# Designing a minibinder for a Capnocytophaga DUF6922 domain-containing protein

Target sequence: MNNTDLDKEFKAHIHPRVFWDCRFEELDIEKDKIFIIGRVLMRGTDKEIRFIEDNFSLQEIKEAVERSTEVDDICVNYYTKLYLYESRRKQSSRSTFPAGASLQLMPNCK

Starting binder: MVDEVIELILNYFGDDEEKKRKFLSIVESAKERGRISLMEKAPPEDLIFFFFFWLQRLSNEMGEERDKELYRKVKKFVLENQ

In silico complex, binder last:
Amino acid sequence: MNNTDLDKEFKAHIHPRVFWDCRFEELDIEKDKIFIIGRVLMRGTDKEIRFIEDNFSLQEIKEAVERSTEVDDICVNYYTKLYLYESRRKQSSRSTFPAGASLQLMPNCK
Amino acid sequence: MVDEVIELILNYFGDDEEKKRKFLSIVESAKERGRISLMEKAPPEDLIFFFFFWLQRLSNEMGEERDKELYRKVKKFVLENQ
Repeated sequence: MNNTDLDKEFKAHIHPRVFWDCRFEELDIEKDKIFIIGRVLMRGTDKEIRFIEDNFSLQEIKEAVERSTEVDDICVNYYTKLYLYESRRKQSSRSTFPAGASLQLMPNCK
Repeated sequence: MVDEVIELILNYFGDDEEKKRKFLSIVESAKERGRISLMEKAPPEDLIFFFFFWLQRLSNEMGEERDKELYRKVKKFVLENQ
């Protein structure tokens, strides 16, 4: 999905109430990435948070919550630990993953 | 452990069937994304934040403030049953 399509999907999936203090139509998912990620993770519903998790890697999300002023300690700890456990799981595996397994950074069936 | 905490939370909500249903929807979403399997392997001090984030999502959906007593109960249960 290219940059313009992602911004359209963001505005279709995230309710403008999450950004009550902004001009919603002027937000840009590329230019305002850290702010948007942090605000949605802190204020969004489960479905809106899933949009963020579907469109950004765990590393991108972890870096965003570390830099954002929008999130609290629960949010920071959640994504920091999630990233850490996924990184450790990948490192503890010798290098013999089955080809074509999960395409997600997070295993869905563990 | 995870199922036991889910039951503790559901019991805490009493007769509020709408809140129970929305909470269970959040749990099912977490299951679909593989979070339950990861939570079963997490140490207790980290597991607590996974539950706390579920409760935060629920508060956002209900338009309610964080229920500090529920958070305290969940933390106590997880740490005492490790």

All structures and outcomes here are computed predictions, not experimental measurements.

## Variant 1

How does the binder respond to G34I in a loop and F50Y in helix 4?

Result: It underperforms in silico against the reference (the best design so far, here the starting one). Ile34 reaches target Leu82, but Tyr50 keeps only Tyr78 of the target patch Phe50 covered, losing Leu82 and Tyr85. Binder Arg35 also loses its salt bridge to target Glu53.

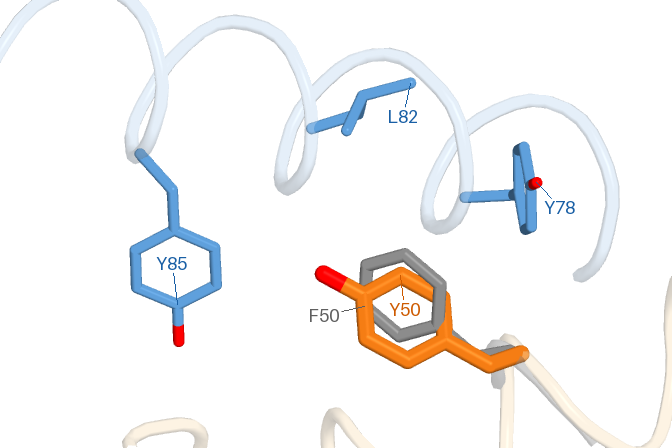
F50Y beside target Tyr78, Leu82 and Tyr85, with the old side chain gray, the new one orange and target residues blue. Only one of the repeated predictions is pictured each time, with dashes for its possible hydrogen bonds; the discussion ignores those that don't recur across predictions.

## Variant 2

What follows from K41Y in helix 3 with F50I and R57F in helix 4?

Result: The modelled interface deteriorates sharply. The binder shifts, Tyr41 only grazes the target, and Ile50 retains just target Tyr78. Phe57 still meets target Ile49 but cannot replace arginine's salt bridges to target Asp46 and Glu53, a plausible cost.

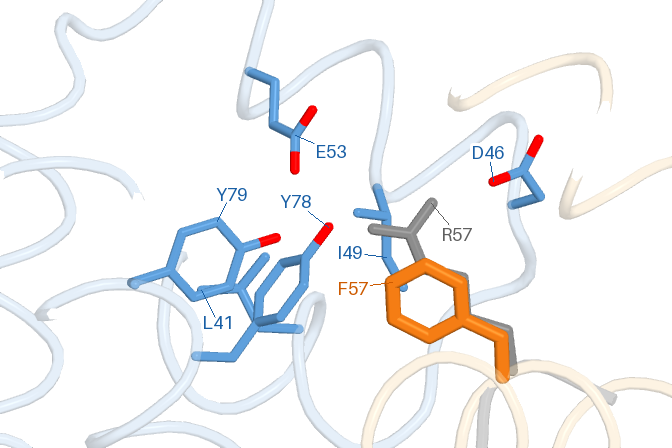
R57F with target Asp46, Ile49 and Glu53.

## Variant 3

Do S37E and K41E in helix 3, with E65P in a loop, matter?

Result: The variant is about level with the reference. None of the replaced residues holds a steady target contact, and among the new ones Glu37 merely brushes target Arg89.

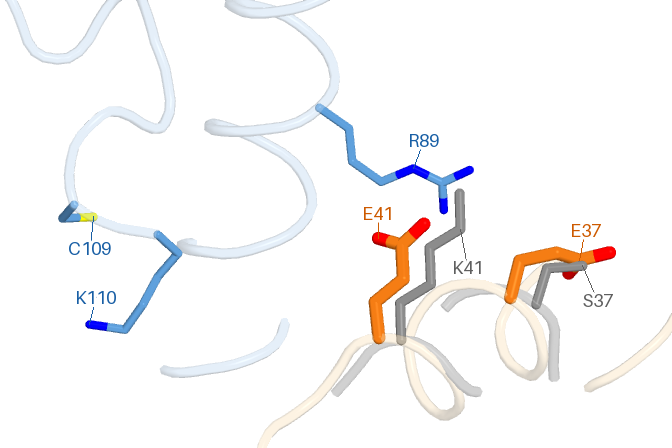
S37E and K41E with target Arg89, Cys109 and Lys110.

## Variant 4

What does the charge reversal R35D do in helix 3?

Result: The modelled interface deteriorates. Asp35 still touches target Leu82 and hydrogen-bonds to target Tyr78, but the bridge to target Glu53 disappears, as does binder Arg33's to target Asp54. An acid probably sits poorly near these carboxylates.

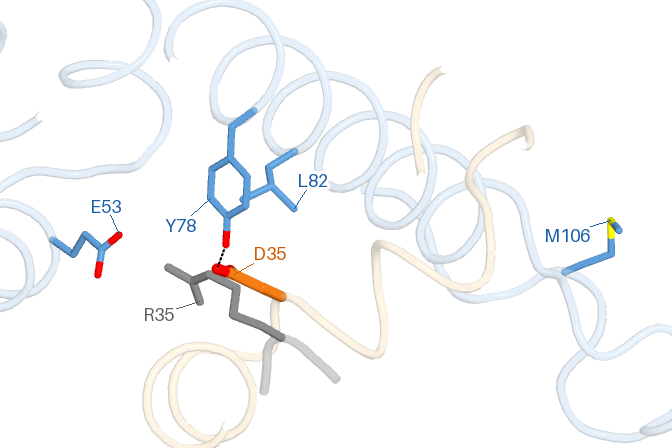
R35D with target Glu53, Tyr78 and Leu82.

## Variant 5

How does I26H in helix 2 fare alongside R35Y?

Result: Performance in silico is essentially unchanged. In a shifted pose, His26 adds a hydrogen bond to target Asp46 while binder Ser29 loses its own. Tyr35 trades the bridge to target Glu53 for contact with target Leu58 and Tyr78, keeping Leu82. Gains and losses may cancel.

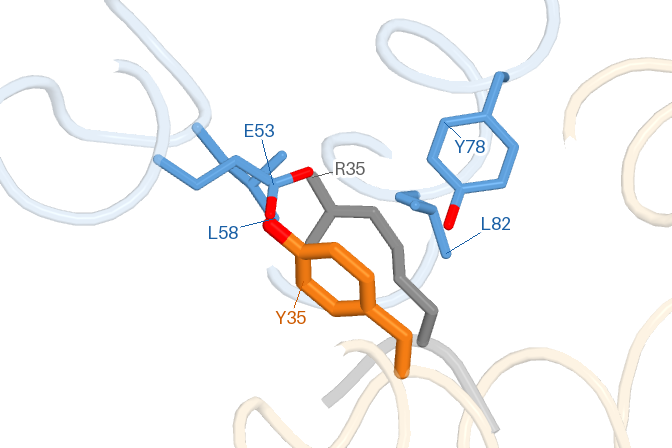
R35Y with target Glu53, Leu58, Tyr78 and Leu82, the old binder overlaid on the new pose.

## Variant 6

What happens with E61K in helix 4?

Result: The variant underperforms badly in silico. Glu61 rests against target Thr45, whereas Lys61 forms a salt bridge with target Asp46. That acid loses its hydrogen bond to binder Ser29 and some contact with binder Arg57, so lysine may disrupt an existing network.

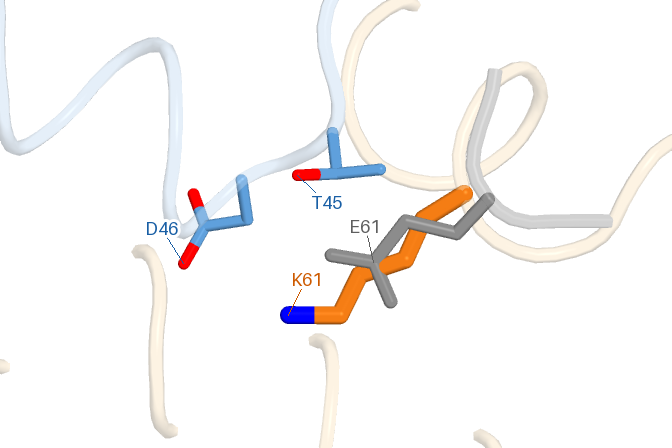
E61K with target Thr45 and Asp46.

## Variant 7

What is the effect of W54L in helix 4?

Result: The modelled interface improves, and W54L enters the reference. Neither side chain steadily touches the target. Binder Glu32 gains a bridge to target Arg50, but it also does so in variant 3 without benefit, so the contacts leave this gain unexplained.

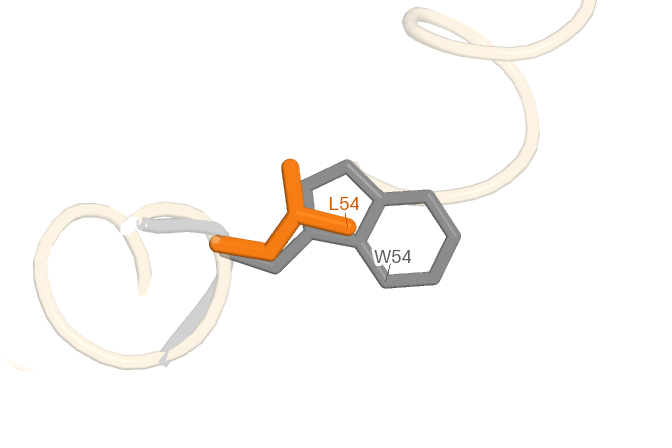
W54L, with no target residue close enough to draw.

## Variant 8

How do L38D, E61L and L79E, in helices 3, 4 and 5, perform?

Result: The modelled interface deteriorates greatly. Asp38 keeps target Tyr85 and adds a bridge to target Arg89, while position 79 stays out of contact. Leu61 remains against target Thr45 but loses glutamate's hydrogen bond to the target's Asp46 backbone. As in variant 6, replacing Glu61 may be costly.

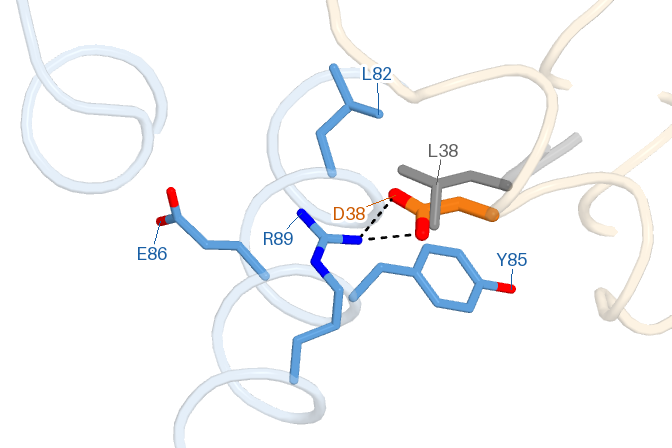
L38D with target Leu82, Tyr85, Glu86 and Arg89.

## Variant 9

What do F49Y and F52L do in helix 4?

Result: Together they outperform the reference in silico, and both are carried forward. Like the phenylalanines they replace, Tyr49 lies against target Ile74 and Asn77, and Leu52 against Ile74. A subtly better fit is possible, but the unchanged partners offer no clear explanation.

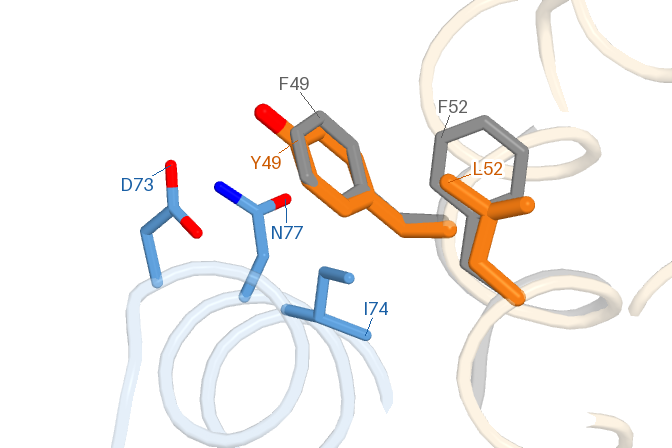
F49Y and F52L with target Asp73, Ile74 and Asn77.

## Variant 10

What comes of L38E with R57H and N60D in helix 4?

Result: The variant drastically underperforms in silico, and cannot be placed reliably on the target. In the reference, Leu38 touches only lightly, Arg57 bridges target Asp46 and Glu53, and Asn60 hydrogen-bonds to the target backbone from Met42 to Gly44. Losing those polar anchors while adding acids is a likely cause.

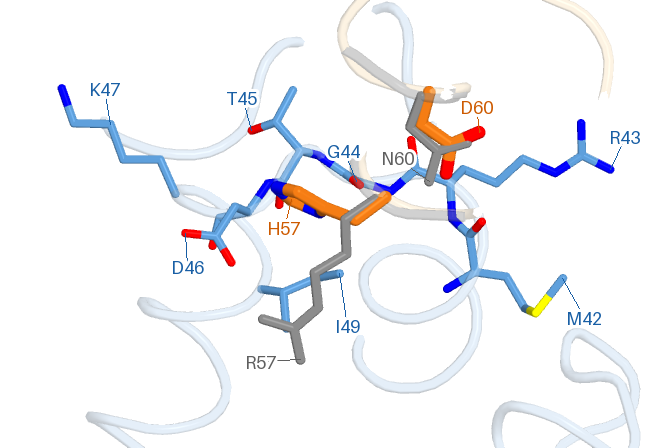
R57H and N60D overlaid on the earlier design's pose, with target Met42, Arg43, Gly44, Asp46 and Ile49.

## Variant 11

How does the binder take L52M, the loop edit R66K and Y71I in helix 5?

Result: The modelled interface deteriorates. Met52 preserves the contact with target Ile74, and Lys66 the bridge to target Asp72. However, Ile71 lacks tyrosine's contact with Ile74, and binder Phe53 loses it too, suggesting poorer coverage of this hydrophobic side chain.

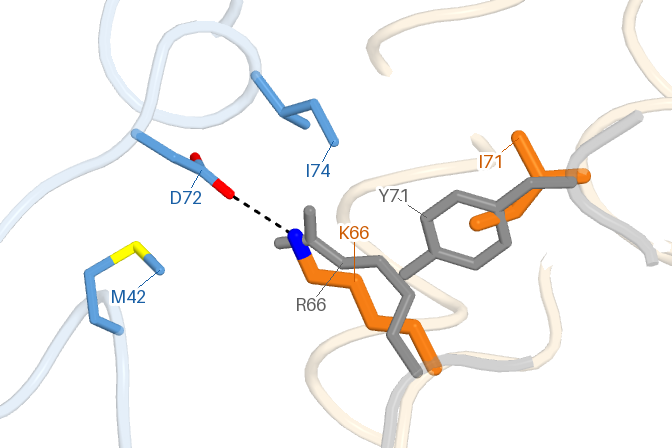
R66K and Y71I with target Met42, Asp72 and Ile74.

## Variant 12

What changes with E28K in helix 2 and S37E?

Result: The modelled interface holds steady. Neither position engages the target consistently before or after, which probably explains the tolerance for altered charge.

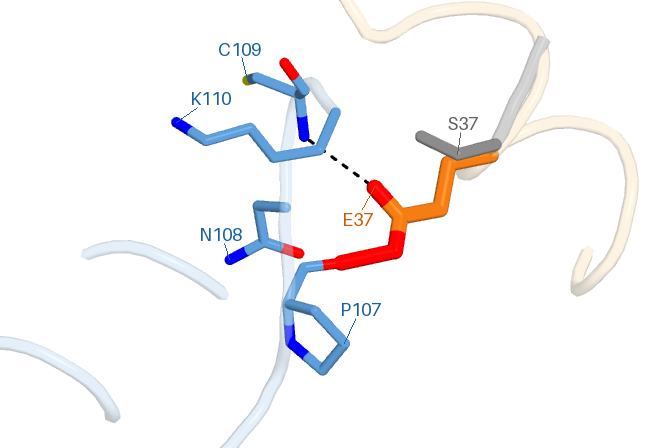
S37E with target Pro107, Asn108, Cys109 and Lys110.

## Variant 13

How do R35L, L38A and Y49L perform together?

Result: They underperform in silico by a wide margin. Leu35 only skims target Tyr78 and Leu82, without arginine's polar bonds. Ala38 meets target Tyr85 and Leu49 keeps tyrosine's partners, but binder Ala42 loses target Tyr85 and binder Phe50 loses target Tyr78. The smaller residues may leave this face loosely fitted.

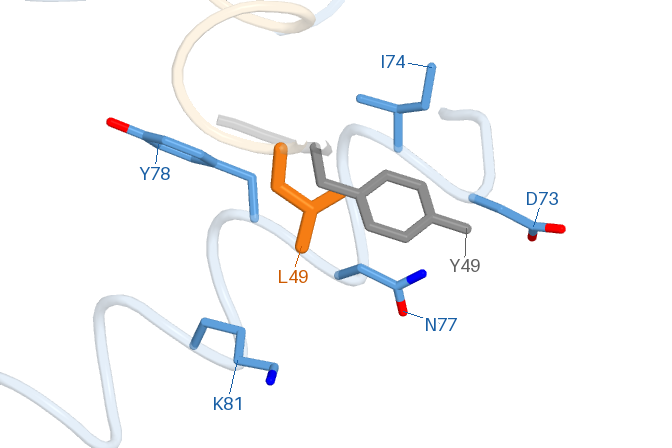
Y49L with target Ile74, Asn77 and Tyr78.

## Variant 14

What is the effect of R35N with N60W?

Result: The variant roughly matches the reference. Asn35 keeps only target Leu82, and Trp60 only target Arg43, including its backbone hydrogen bond. New hydrogen bonds from binder Arg33 to the target's Glu53 backbone and binder Ser37 to target Arg89 may compensate.

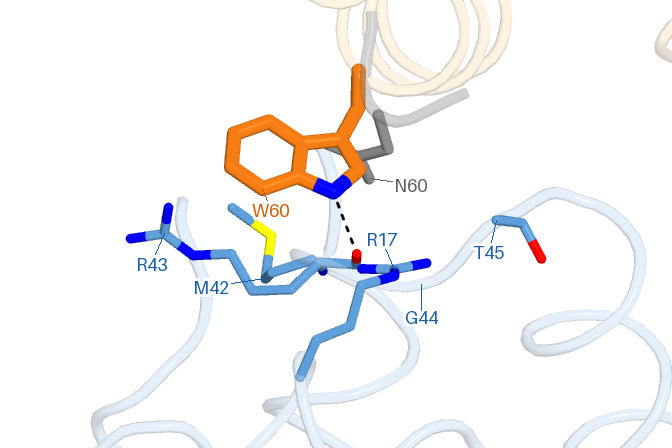
N60W with target Met42, Arg43 and Gly44.

## Variant 15

What follows from D3K in helix 1, R35Y, and Q56Y in helix 4?

Result: The modelled interface improves, and the reference takes all three edits. Lys3 makes no steady contact, and Tyr35 exchanges arginine's polar bonds for a place against target Leu58 and Leu82. Where Gln56 hardly reached target Met42, Tyr56 covers target Met42, Asp72 and Ile74 and hydrogen-bonds to Asp72. This may outweigh binder Arg66 and Tyr71 losing their contacts there, though no edit is tested alone.

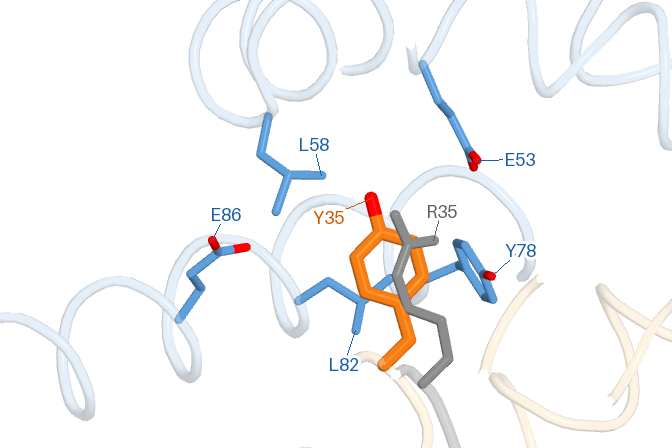
R35Y with target Glu53, Leu58, Tyr78 and Leu82.

## Variant 16

Does R66V matter?

Result: The modelled interface is about as good as before. Valine drops arginine's hydrogen bond to the target's Met42 backbone, and binder Tyr56 lets go of target Asp72. Binder Tyr35 and Leu38 gain target Tyr78 and Leu82 respectively, perhaps offsetting this.

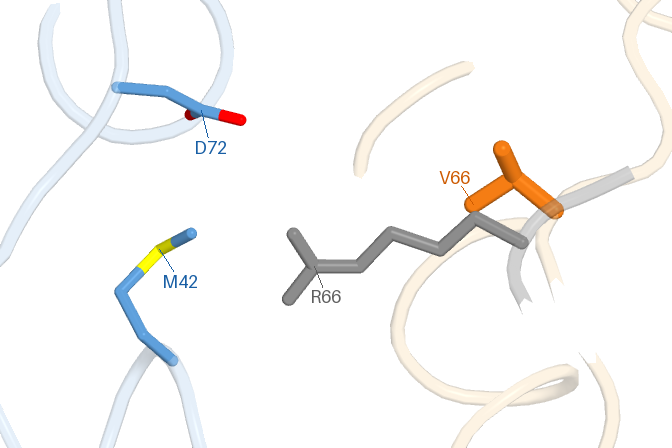
R66V with target Met42 and Asp72.

## Variant 17

What do Y35M and L38V do in helix 3?

Result: The variant underperforms in silico. Met35 keeps target Leu82 but loses Leu58, while Val38 keeps target Tyr85 but loses Glu86 and Arg89. The smaller side chains probably cover too little surface.

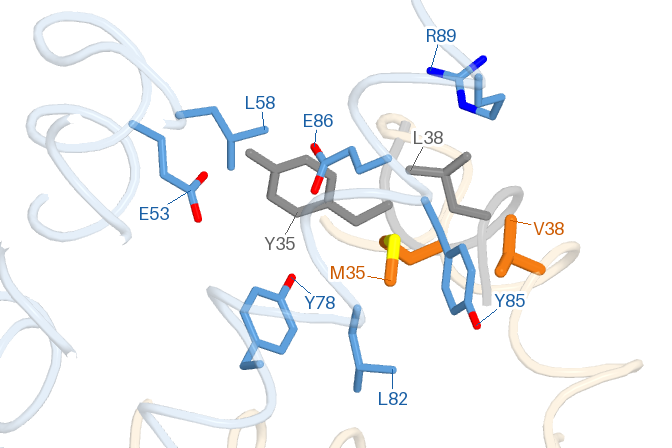
Y35M and L38V with target Leu58, Leu82, Tyr85, Glu86 and Arg89.

## The best design

Variant 15 is best overall, carrying D3K, R35Y, F49Y, F52L, W54L and Q56Y. It far outperforms the start in silico, with a confidently predicted interface.

Final sequence: MVKEVIELILNYFGDDEEKKRKFLSIVESAKERGYISLMEKAPPEDLIYFFLFLLYRLSNEMGEERDKELYRKVKKFVLENQ

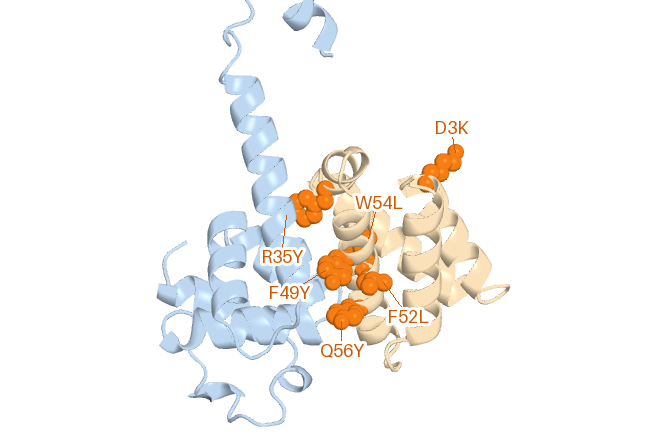
The final complex, target pale blue and binder pale orange, with side chains that differ from the start as orange spheres.

## What this target wants

The predictions favor a hydrophobic, largely aromatic face on binder helix 4. Tyr49, Leu52, Phe53 and Tyr56 surround target Ile74, while Phe50 and Phe53 meet target Tyr78. From helix 3, bulky Tyr35, Leu38 and Met39 cover target Leu58, Leu82 and Tyr85.

Around these, the predictions favor matched polar groups. Binder Arg57 bridges target Asp46 and Glu53, binder Arg33 bridges target Glu53 and Asp54, and binder Asp46 pairs with target Lys81. Binder Glu61 sits against target Thr45, and Asn60 hydrogen-bonds to the nearby target backbone, although tryptophan is tolerated there alongside R35N.

They disfavor aspartate at binder position 35 and lysine at 61. With less certainty, because the edits come in groups, they also disfavor replacing Phe50 or Arg57, or putting small or acidic residues at 38. A new salt bridge does not guarantee a better modelled interface.